The target is the bacterial HTH-type transcriptional activator HxlR: MGVGTEAGRRTAPDPGDAFNSNCPGRTVLDHVCSRWGTLILLSLRDRPARFSELRDTIGGISEKMLSQNLRTLTRDGLIHREVEPATPPKVTYSLTELGQELATPLEGLLDWVRVRAVDVVKAQRRHDRQHKPAS

The starting design is a 77-residue minibinder: SNNFGGSPRDILFAFFKLLQLVPGIEDAKKAGKLDSEDARRDQKYARKLLKDKDFQKIAKKDPGVKLYAEMLREALA

This is the structural model for those sequences.
Amino acid sequence: MGVGTEAGRRTAPDPGDAFNSNCPGRTVLDHVCSRWGTLILLSLRDRPARFSELRDTIGGISEKMLSQNLRTLTRDGLIHREVEPATPPKVTYSLTELGQELATPLEGLLDWVRVRAVDVVKAQRRHDRQHKPAS
Amino acid sequence: SNNFGGSPRDILFAFFKLLQLVPGIEDAKKAGKLDSEDARRDQKYARKLLKDKDFQKIAKKDPGVKLYAEMLREALA
């Protein structure tokens, strides 16, 4: 069942090979460009936030989905979860140094998409007119 | 839900929310699944976003945000 799947093939993960779907670099790319991952990273760029503040700022996300994405980004080393002693304890999420470094090129890419959105949509519509399915 | 002050980062955040909502609602409409829990949540948030006065100010300034806000209104119609 799973015995022979990885037998004899232990291709060491190459963190810089974003074209290999199983490499750490590729999985991180998927996480940071995902629907919720991107919004979480952008939300934390300005200041640390509590769970409920992130949920409210992002909007439209379930608590389960927010929790899953926070865990994933924490495992990636892009965000940090800090517990401050208080009654009740105060939990705060923030970008790590690595996350701050990533946020800059991420914002640049998204800014390009925003600025060129009209041109991209025009191109998509032209293509769809040329390739509409047979009725 | 009210950090739409018009800074470059606020504009980017507003735009990315639209970039996720528009295709999500359009796909749900095409699939006949607008009554699903996820689609209802998206539609409710989308309507709240469109009524937000700070968001409206951004949409008047930025052509990309304006375009996607119009597309969102169409998806909700």
């Amino acid at each position: 069942m799973g015995v022979g799947t990885e037998a004899g093939r232990r291709t060491a993960p190459d963190p810089g090979d974003a074209f290999n779907s199983n490499c750490p670099g590729r999985t991180v790319l998927d996480h940071v460009c995902s629907r919720w991952g991107t919004l979480i990273l952008l939300s934390l760029r300005d200041r640390p936030a509590r769970f409920s503040e992130l949920r409210d700022t992002i909007g439209g996300i379930s608590e389960k989905m927010l929790s899953q994405n926070l865990r994933t980004l924490t495992r990636d080393g892009l965000i940090h979860r800090e517990v401050e002693p208080a009654t009740p304890p105060k939990v705060t999420y923030s970008l790590t140094e690595l996350g701050q470094e990533l946020a800059t090129p991420l914002e640049g890419l998204l800014d390009w998409v925003r600025v060129r959105a009209v041109d991209v949509v025009k191109a998509q519509r032209r293509h769809d007119r040329q390739h509409k399915p047979a009725s | 839900s009210n950090n739409f002050g018009g800074s470059p980062r606020d504009i980017l955040f507003a735009f990315f929310k639209l970039l996720q909502l528009v295709p999500g609602i359009e796909d749900a409409k095409k699939a006949g699944k607008l009554d699903s829990e996820d689609a209802r949540r998206d539609q409710k948030y989308a309507r709240k976003l469109l009524k937000d006065k700070d968001f409206q100010k951004i949409a008047k300034k930025d052509p990309g945000v304006k375009l996607y806000a119009e597309m969102l209104r169409e998806a909700l119609a």

The site on HxlR has a hydrophobic patch around L39, L42 and L110, bordered by charged residues such as R35, D46, E107 and R114. The binder lays helix 1 across it, while helix 2 meets the target's G59–G60 loop and helix 4 meets A117, V118 and V121. All structures and outcomes here come from prediction, with no affinity measured. Each mutant is compared with the parent sequence, meaning the best design so far.

After changing R to I at position 9 and R to K at position 41, the binder is predicted to bind more loosely. R9, on helix 1, forms salt bridges with target D46 and E107, which isoleucine cannot replace. On helix 2, K41 also gives up the arginine's contact with target G60, so either loss could matter.

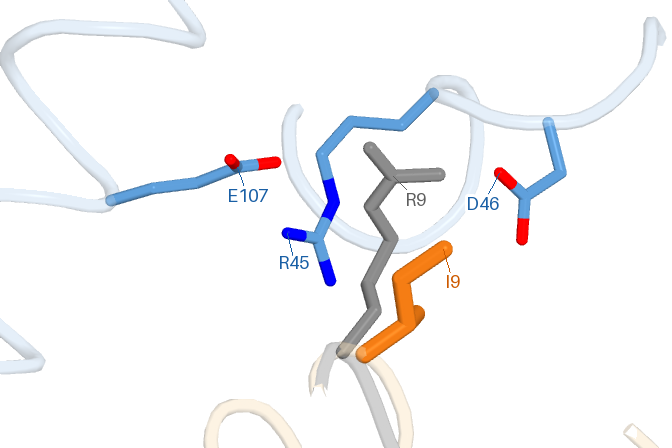
R to I at position 9 near target R45, D46 and E107, with the old side chain gray, the new one orange and target residues blue. Throughout, dashed lines are the polar contacts of just the one model drawn; the text counts only contacts that most of the models share.

Changing R to D at position 9 and F to Y at position 16 makes predicted binding much weaker. The mutant cannot be placed reliably, so its contacts are unknown. Aspartate would plausibly repel target D46 and E107, and tyrosine would bring a hydroxyl to where F16 meets target T38, L39 and L110.

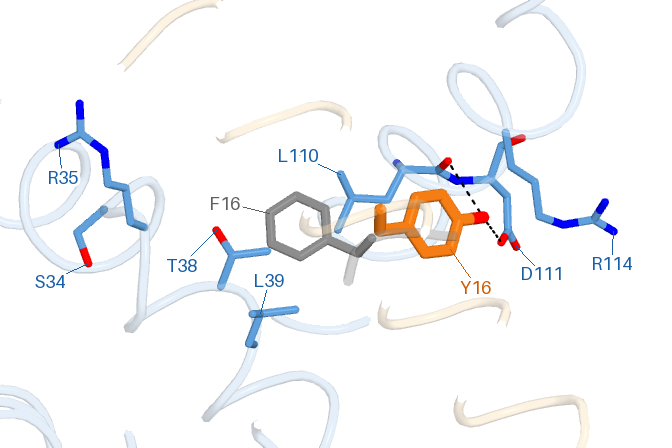
F to Y at position 16, with target T38, L39 and L110.

Our calculations indicate that F to I at position 16 with L to I at position 19 favors complex formation. I16 reaches the same target residues as phenylalanine, so a ring seems unnecessary, while I19 loses a marginal contact with target V113. Binder L12 now touches target R114, and binder Q20 hydrogen bonds to the target R35 backbone, perhaps because helix 1 seats better. Both substitutions enter the parent sequence.

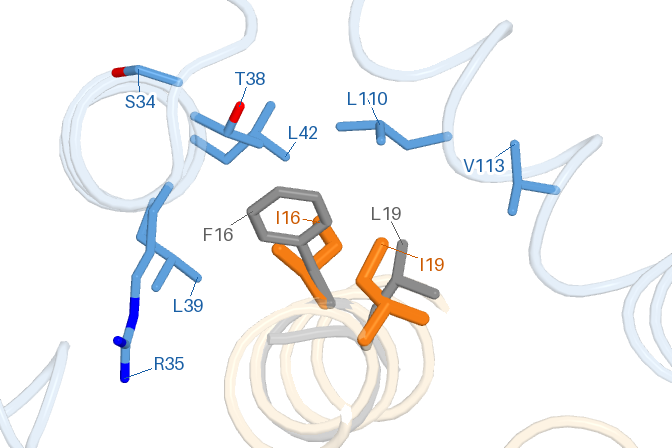
F to I at position 16 and L to I at position 19, with target T38, L39, L110 and V113.

According to the structural model, L to M at position 12 with Y to F at position 45 decreases binding. L12 nestles among target E107, L110, D111 and R114, whereas methionine keeps only L110 and D111. Binder F13 also slips off target I58. F45 still lies against target G59 and G60, so I suspect position 12, although the missing hydroxyl may contribute.

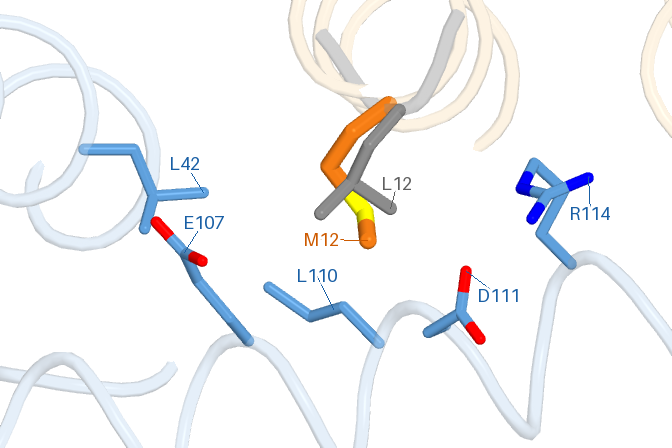
L to M at position 12, with target E107, L110, D111 and R114.

With L to H at position 12 and L to F at position 67, predicted affinity falls sharply. Histidine hydrogen bonds to target D111 but leaves R114, and binder K17 switches its backbone partner from target T57 to G59. On helix 4, F67 keeps target V118 and V121. A polar ring beside target L110 may be costly, but the contacts hardly explain so large a drop.

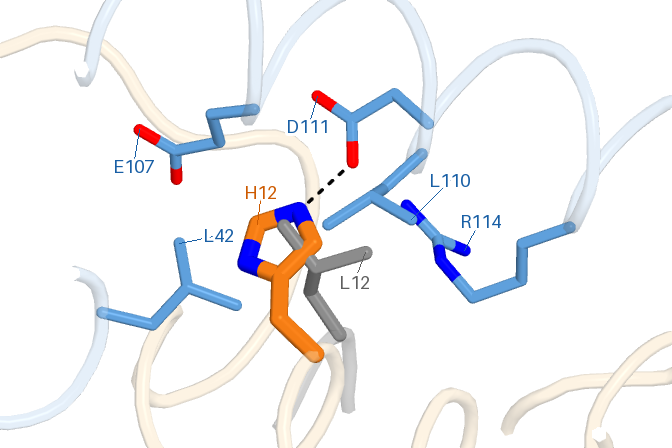
L to H at position 12, with target E107, L110, D111 and R114.

Pairing L to H at position 12 with I to L at position 16 renders the modelled binder less sticky. L16 keeps the isoleucine's partners, while H12 again bonds to target D111 and now misses both L110 and R114. That hydrogen bond appears a poor trade for leucine's packing.

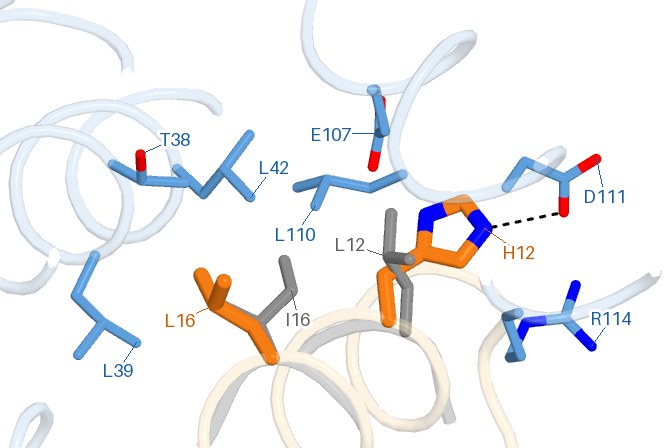
L to H at position 12 and I to L at position 16, with target L39, L110, D111 and R114.

After R to G at position 9 and Y to M at position 68, the binder is expected to hold on less tightly. Glycine forfeits the salt bridges to target D46 and E107 and may loosen helix 1. M68 leaves target A117 and V121, where the tyrosine rests, and binder L67 reaching A117 apparently does not compensate.

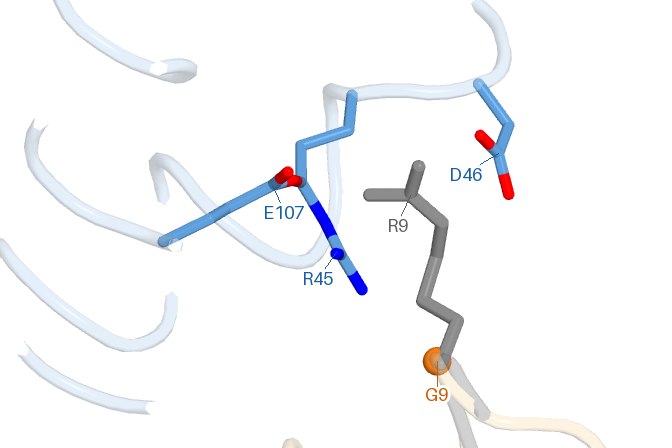
R to G at position 9, with target R45, D46 and E107.

Changing D to G at position 62 and P to L at position 63 makes computed binding weaker. D62, in the loop before helix 4, forms a salt bridge with target R114, and P63 grazes target V118. Neither replacement keeps a stable contact, and removing proline while adding glycine may also make this turn floppier.

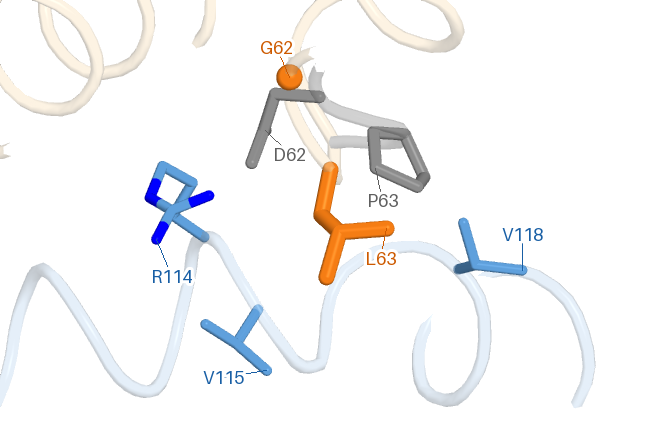
D to G at position 62 and P to L at position 63, with target R114 and V118.

The calculations indicate that R to W at position 9 with R to P at position 41 strongly disfavors the complex. Tryptophan lies against target L42, R45 and E107 but has no charge to pair. Proline loses target G60 and may distort helix 2. Binder L12, F13 and I16 shed contacts too, suggesting a wider disturbance.

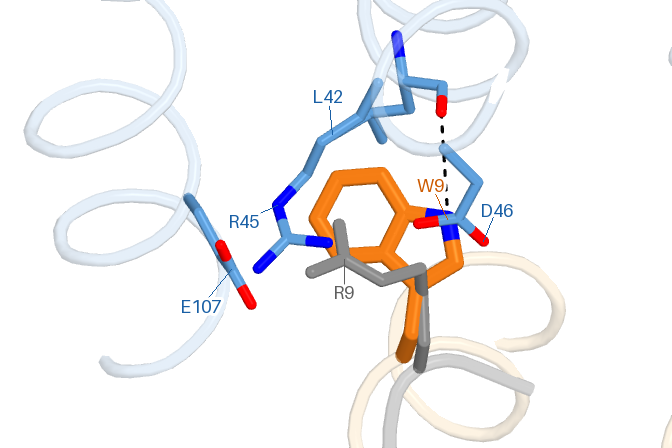
R to W at position 9, with target L42, R45, D46 and E107.

In the model, D to P at position 42 with L to I at position 67 decreases binding. Binder D42 forms a salt bridge with target R35, whereas proline merely brushes G60 and is awkward within a helix. I67 keeps target V121 but loses V118, so both flanks of the interface give something up.

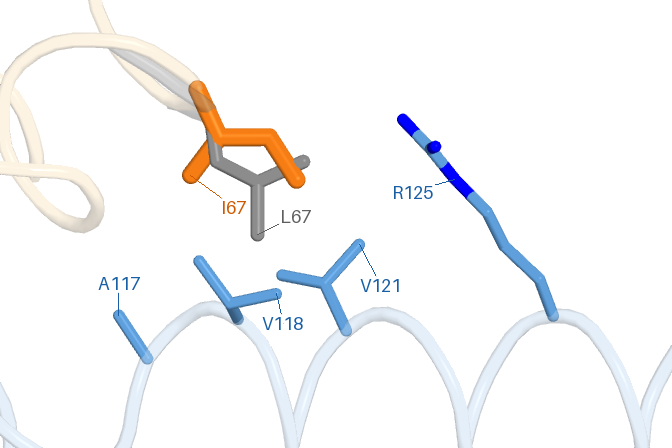
L to I at position 67, with target V118 and V121.

As a result of D to S at position 62 and P to A at position 63, expected affinity drops steeply. Serine hydrogen bonds to target R114 in place of the salt bridge, and alanine grazes target V118 as proline does. Binder F13 and I16 also lose target I58 and T38, respectively, so the loop may help position helix 1.

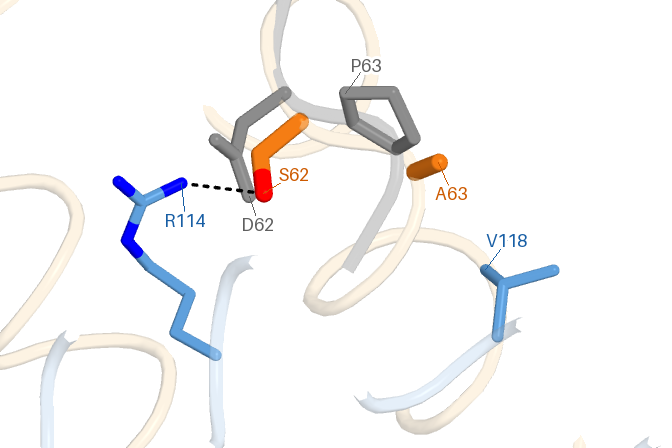
D to S at position 62 and P to A at position 63, with target R114 and V118.

Changing G to A at position 24 and D to A at position 27 renders the binder stickier in the prediction. Neither original residue steadily touches HxlR, and A24 only skims target R35, while binder R9 and I16 lose a little packing. The contacts do not explain the gain, though alanine may stabilize helix 1. Both substitutions are carried forward.

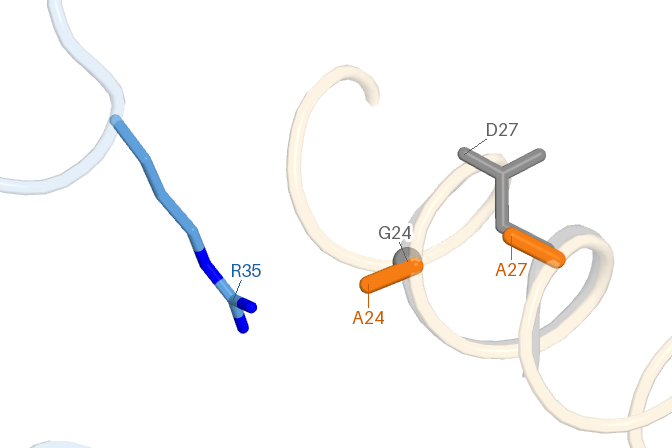
G to A at position 24 and D to A at position 27, with target R35.

After Y to R at position 45 and P to L at position 63, the binder is predicted to bind far more loosely. The new arginine touches target W36 and bonds to the G60 backbone, but loses G59 and sits near target R35, where repulsion is plausible. L63 leaves target V118, and binder R9, L12 and F13 each lose contact elsewhere.

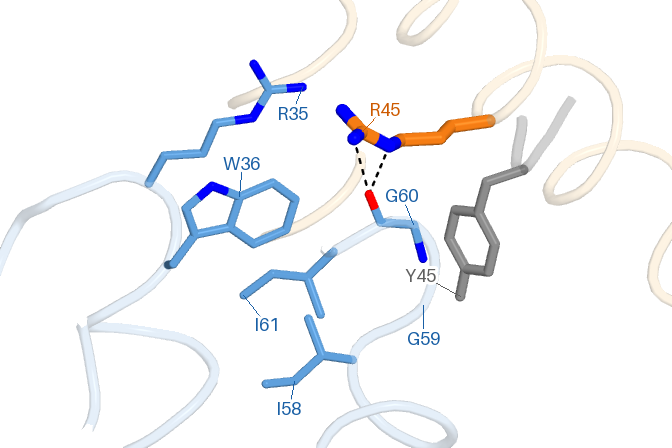
Y to R at position 45, with target R35, W36, G59 and G60.

Changing F to Y at position 13 and L to V at position 67 makes modelled binding weaker. F13 sits among target L39, L42, S43, T57 and I58, and tyrosine retains only L39 and T57, perhaps because its hydroxyl fits poorly. The shorter V67 misses target V118, as isoleucine does.

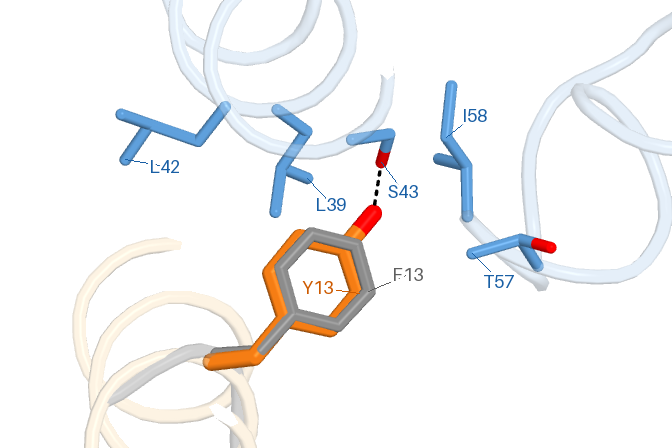
F to Y at position 13, with target L39, L42, S43, T57 and I58.

Our calculations indicate that F to Y at position 13 with Y to R at position 45 heavily disfavors complex formation. Y13 now hydrogen bonds to target S43 but packs only against L39. The arginine again approaches target R35 and leaves the glycine loop altogether. Both mutants carrying it fare very poorly, consistent with charge repulsion, though neither isolates it.

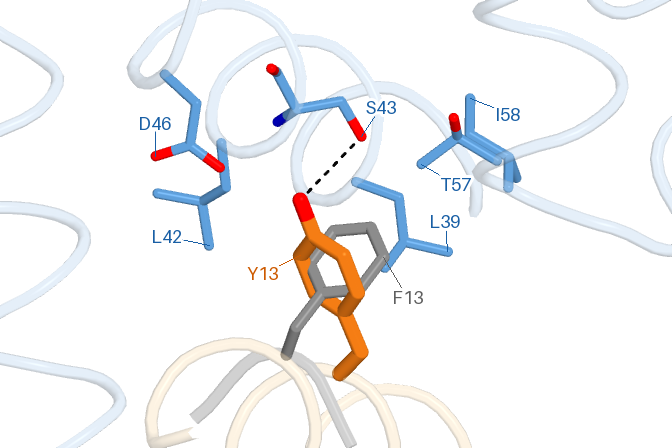
F to Y at position 13, with target L39, L42, S43, T57 and I58.

According to the model, L to N at position 12 with Q to I at position 20 greatly decreases binding. Asparagine hydrogen bonds to target R114 but abandons all of leucine's packing. I20 adds target L39 while losing the bond to the R35 backbone. As with histidine, a polar residue at position 12 seems unable to repay the lost hydrophobic contact.

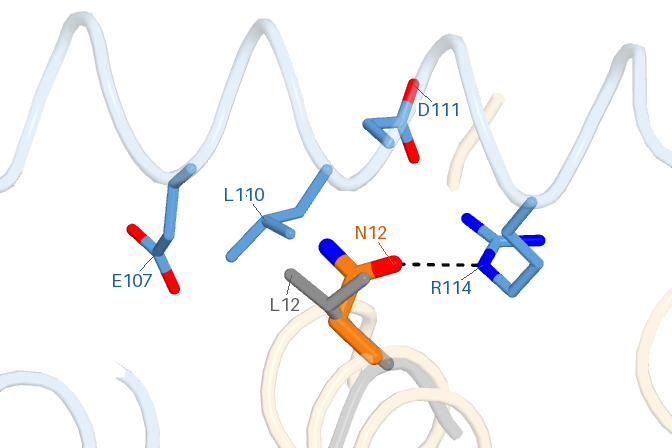
L to N at position 12, with target E107, L110, D111 and R114.

With L to I at position 12 and F to I at position 15, computed affinity decreases sharply. I12 loses target E107, and I15 keeps target R114 but misses V113 and A117, which the phenyl ring covers. Binder R9 also loses a hydrogen bond to the target L42 backbone. Shape seems to matter here as well as hydrophobicity.

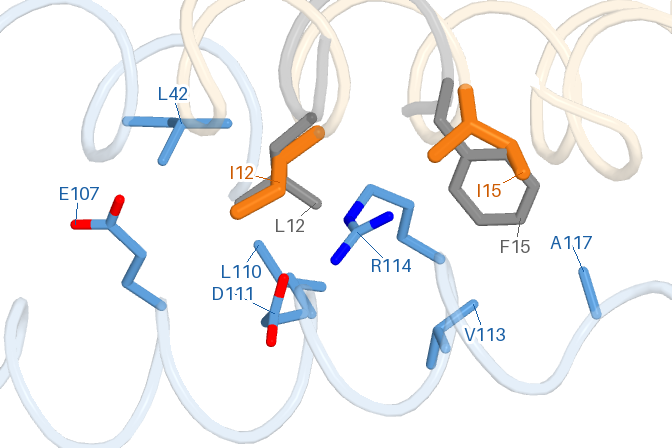
L to I at position 12 and F to I at position 15, with target E107, V113, R114 and A117.

Changing I to T at position 11 and Q to W at position 20 is predicted to make the binder stickier. T11 touches target R114 just as isoleucine does. Tryptophan gives up the bond to the target R35 backbone but spreads over C33, S34 and R35 and hydrogen bonds to T38. That seems the likelier source of the gain, despite binder F13 losing target L42. Both substitutions join the parent sequence.

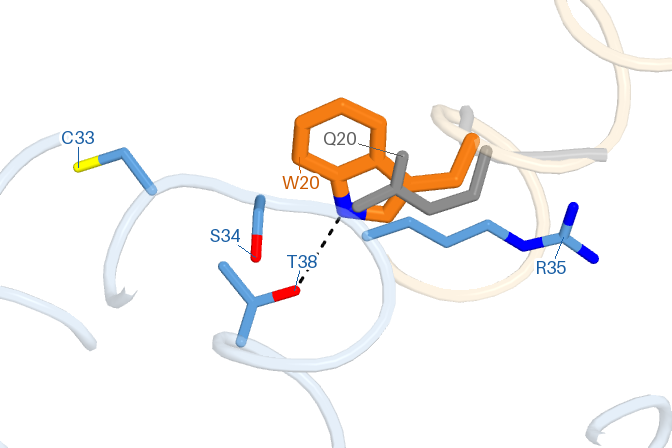
Q to W at position 20, with target C33, S34, R35 and T38.

After K to R at position 17 and W to F at position 20, the binder is expected to bind more weakly. R17 keeps the bond to the target T57 backbone and trades packing on I58 for a backbone bond there. F20, smaller and lacking the indole NH, loses target C33 and the T38 bond. Binder L12 loses target R114, and binder F13 exchanges target L39 and T57 for L42.

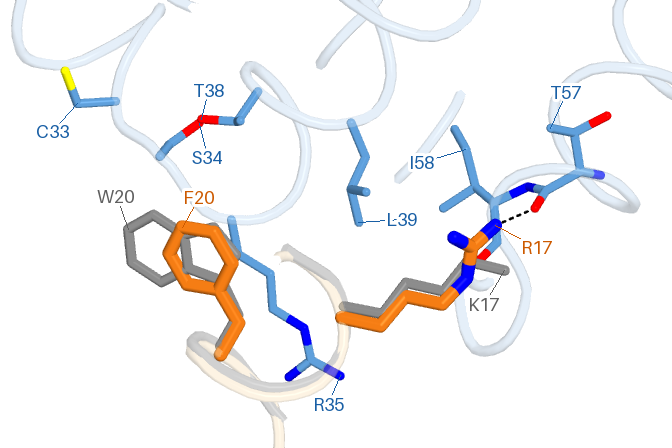
K to R at position 17 and W to F at position 20, with target C33, T38, T57 and I58.

The best design therefore carries T11, I16, I19, W20, A24 and A27, and is predicted to bind far better than the start, with a confidently modelled interface: SNNFGGSPRDTLFAFIKLIWLVPAIEAAKKAGKLDSEDARRDQKYARKLLKDKDFQKIAKKDPGVKLYAEMLREALA

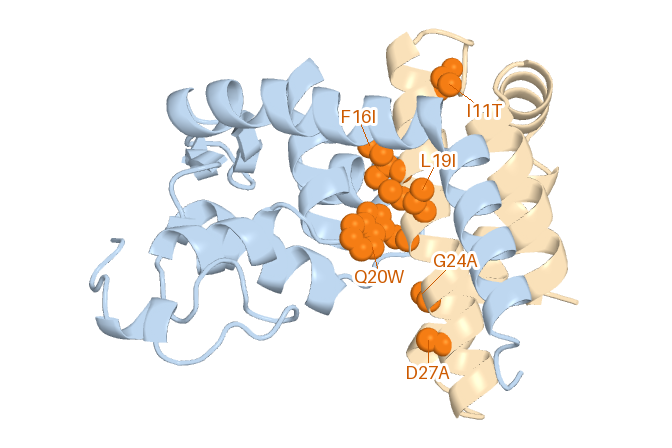
The final complex, with the target pale blue, the binder pale orange and side chains that differ from the start as orange spheres.

Substitutions come in pairs, so individual preferences remain inferences. The predictions favor a hydrophobic face on binder helix 1: leucine at 12 and isoleucine at 16 against target L110, phenylalanine at 13 by target L39 and I58, and phenylalanine at 15 over target V113 and A117. At 20 they favor tryptophan, which both packs and hydrogen bonds, with alanines further along at 24 and 27.

Around that face, they favor complementary charges, with binder R9 facing target D46 and E107, binder D42 facing target R35, and binder D62 facing target R114. Binder Y45 covers the target's glycine loop, and binder L67 and Y68 cover the surface around target V121. The models argue against removing those salt bridges, putting positive charge at binder position 45, introducing proline into helix 2, or trading packing at positions 12 and 13 for a hydrogen bond.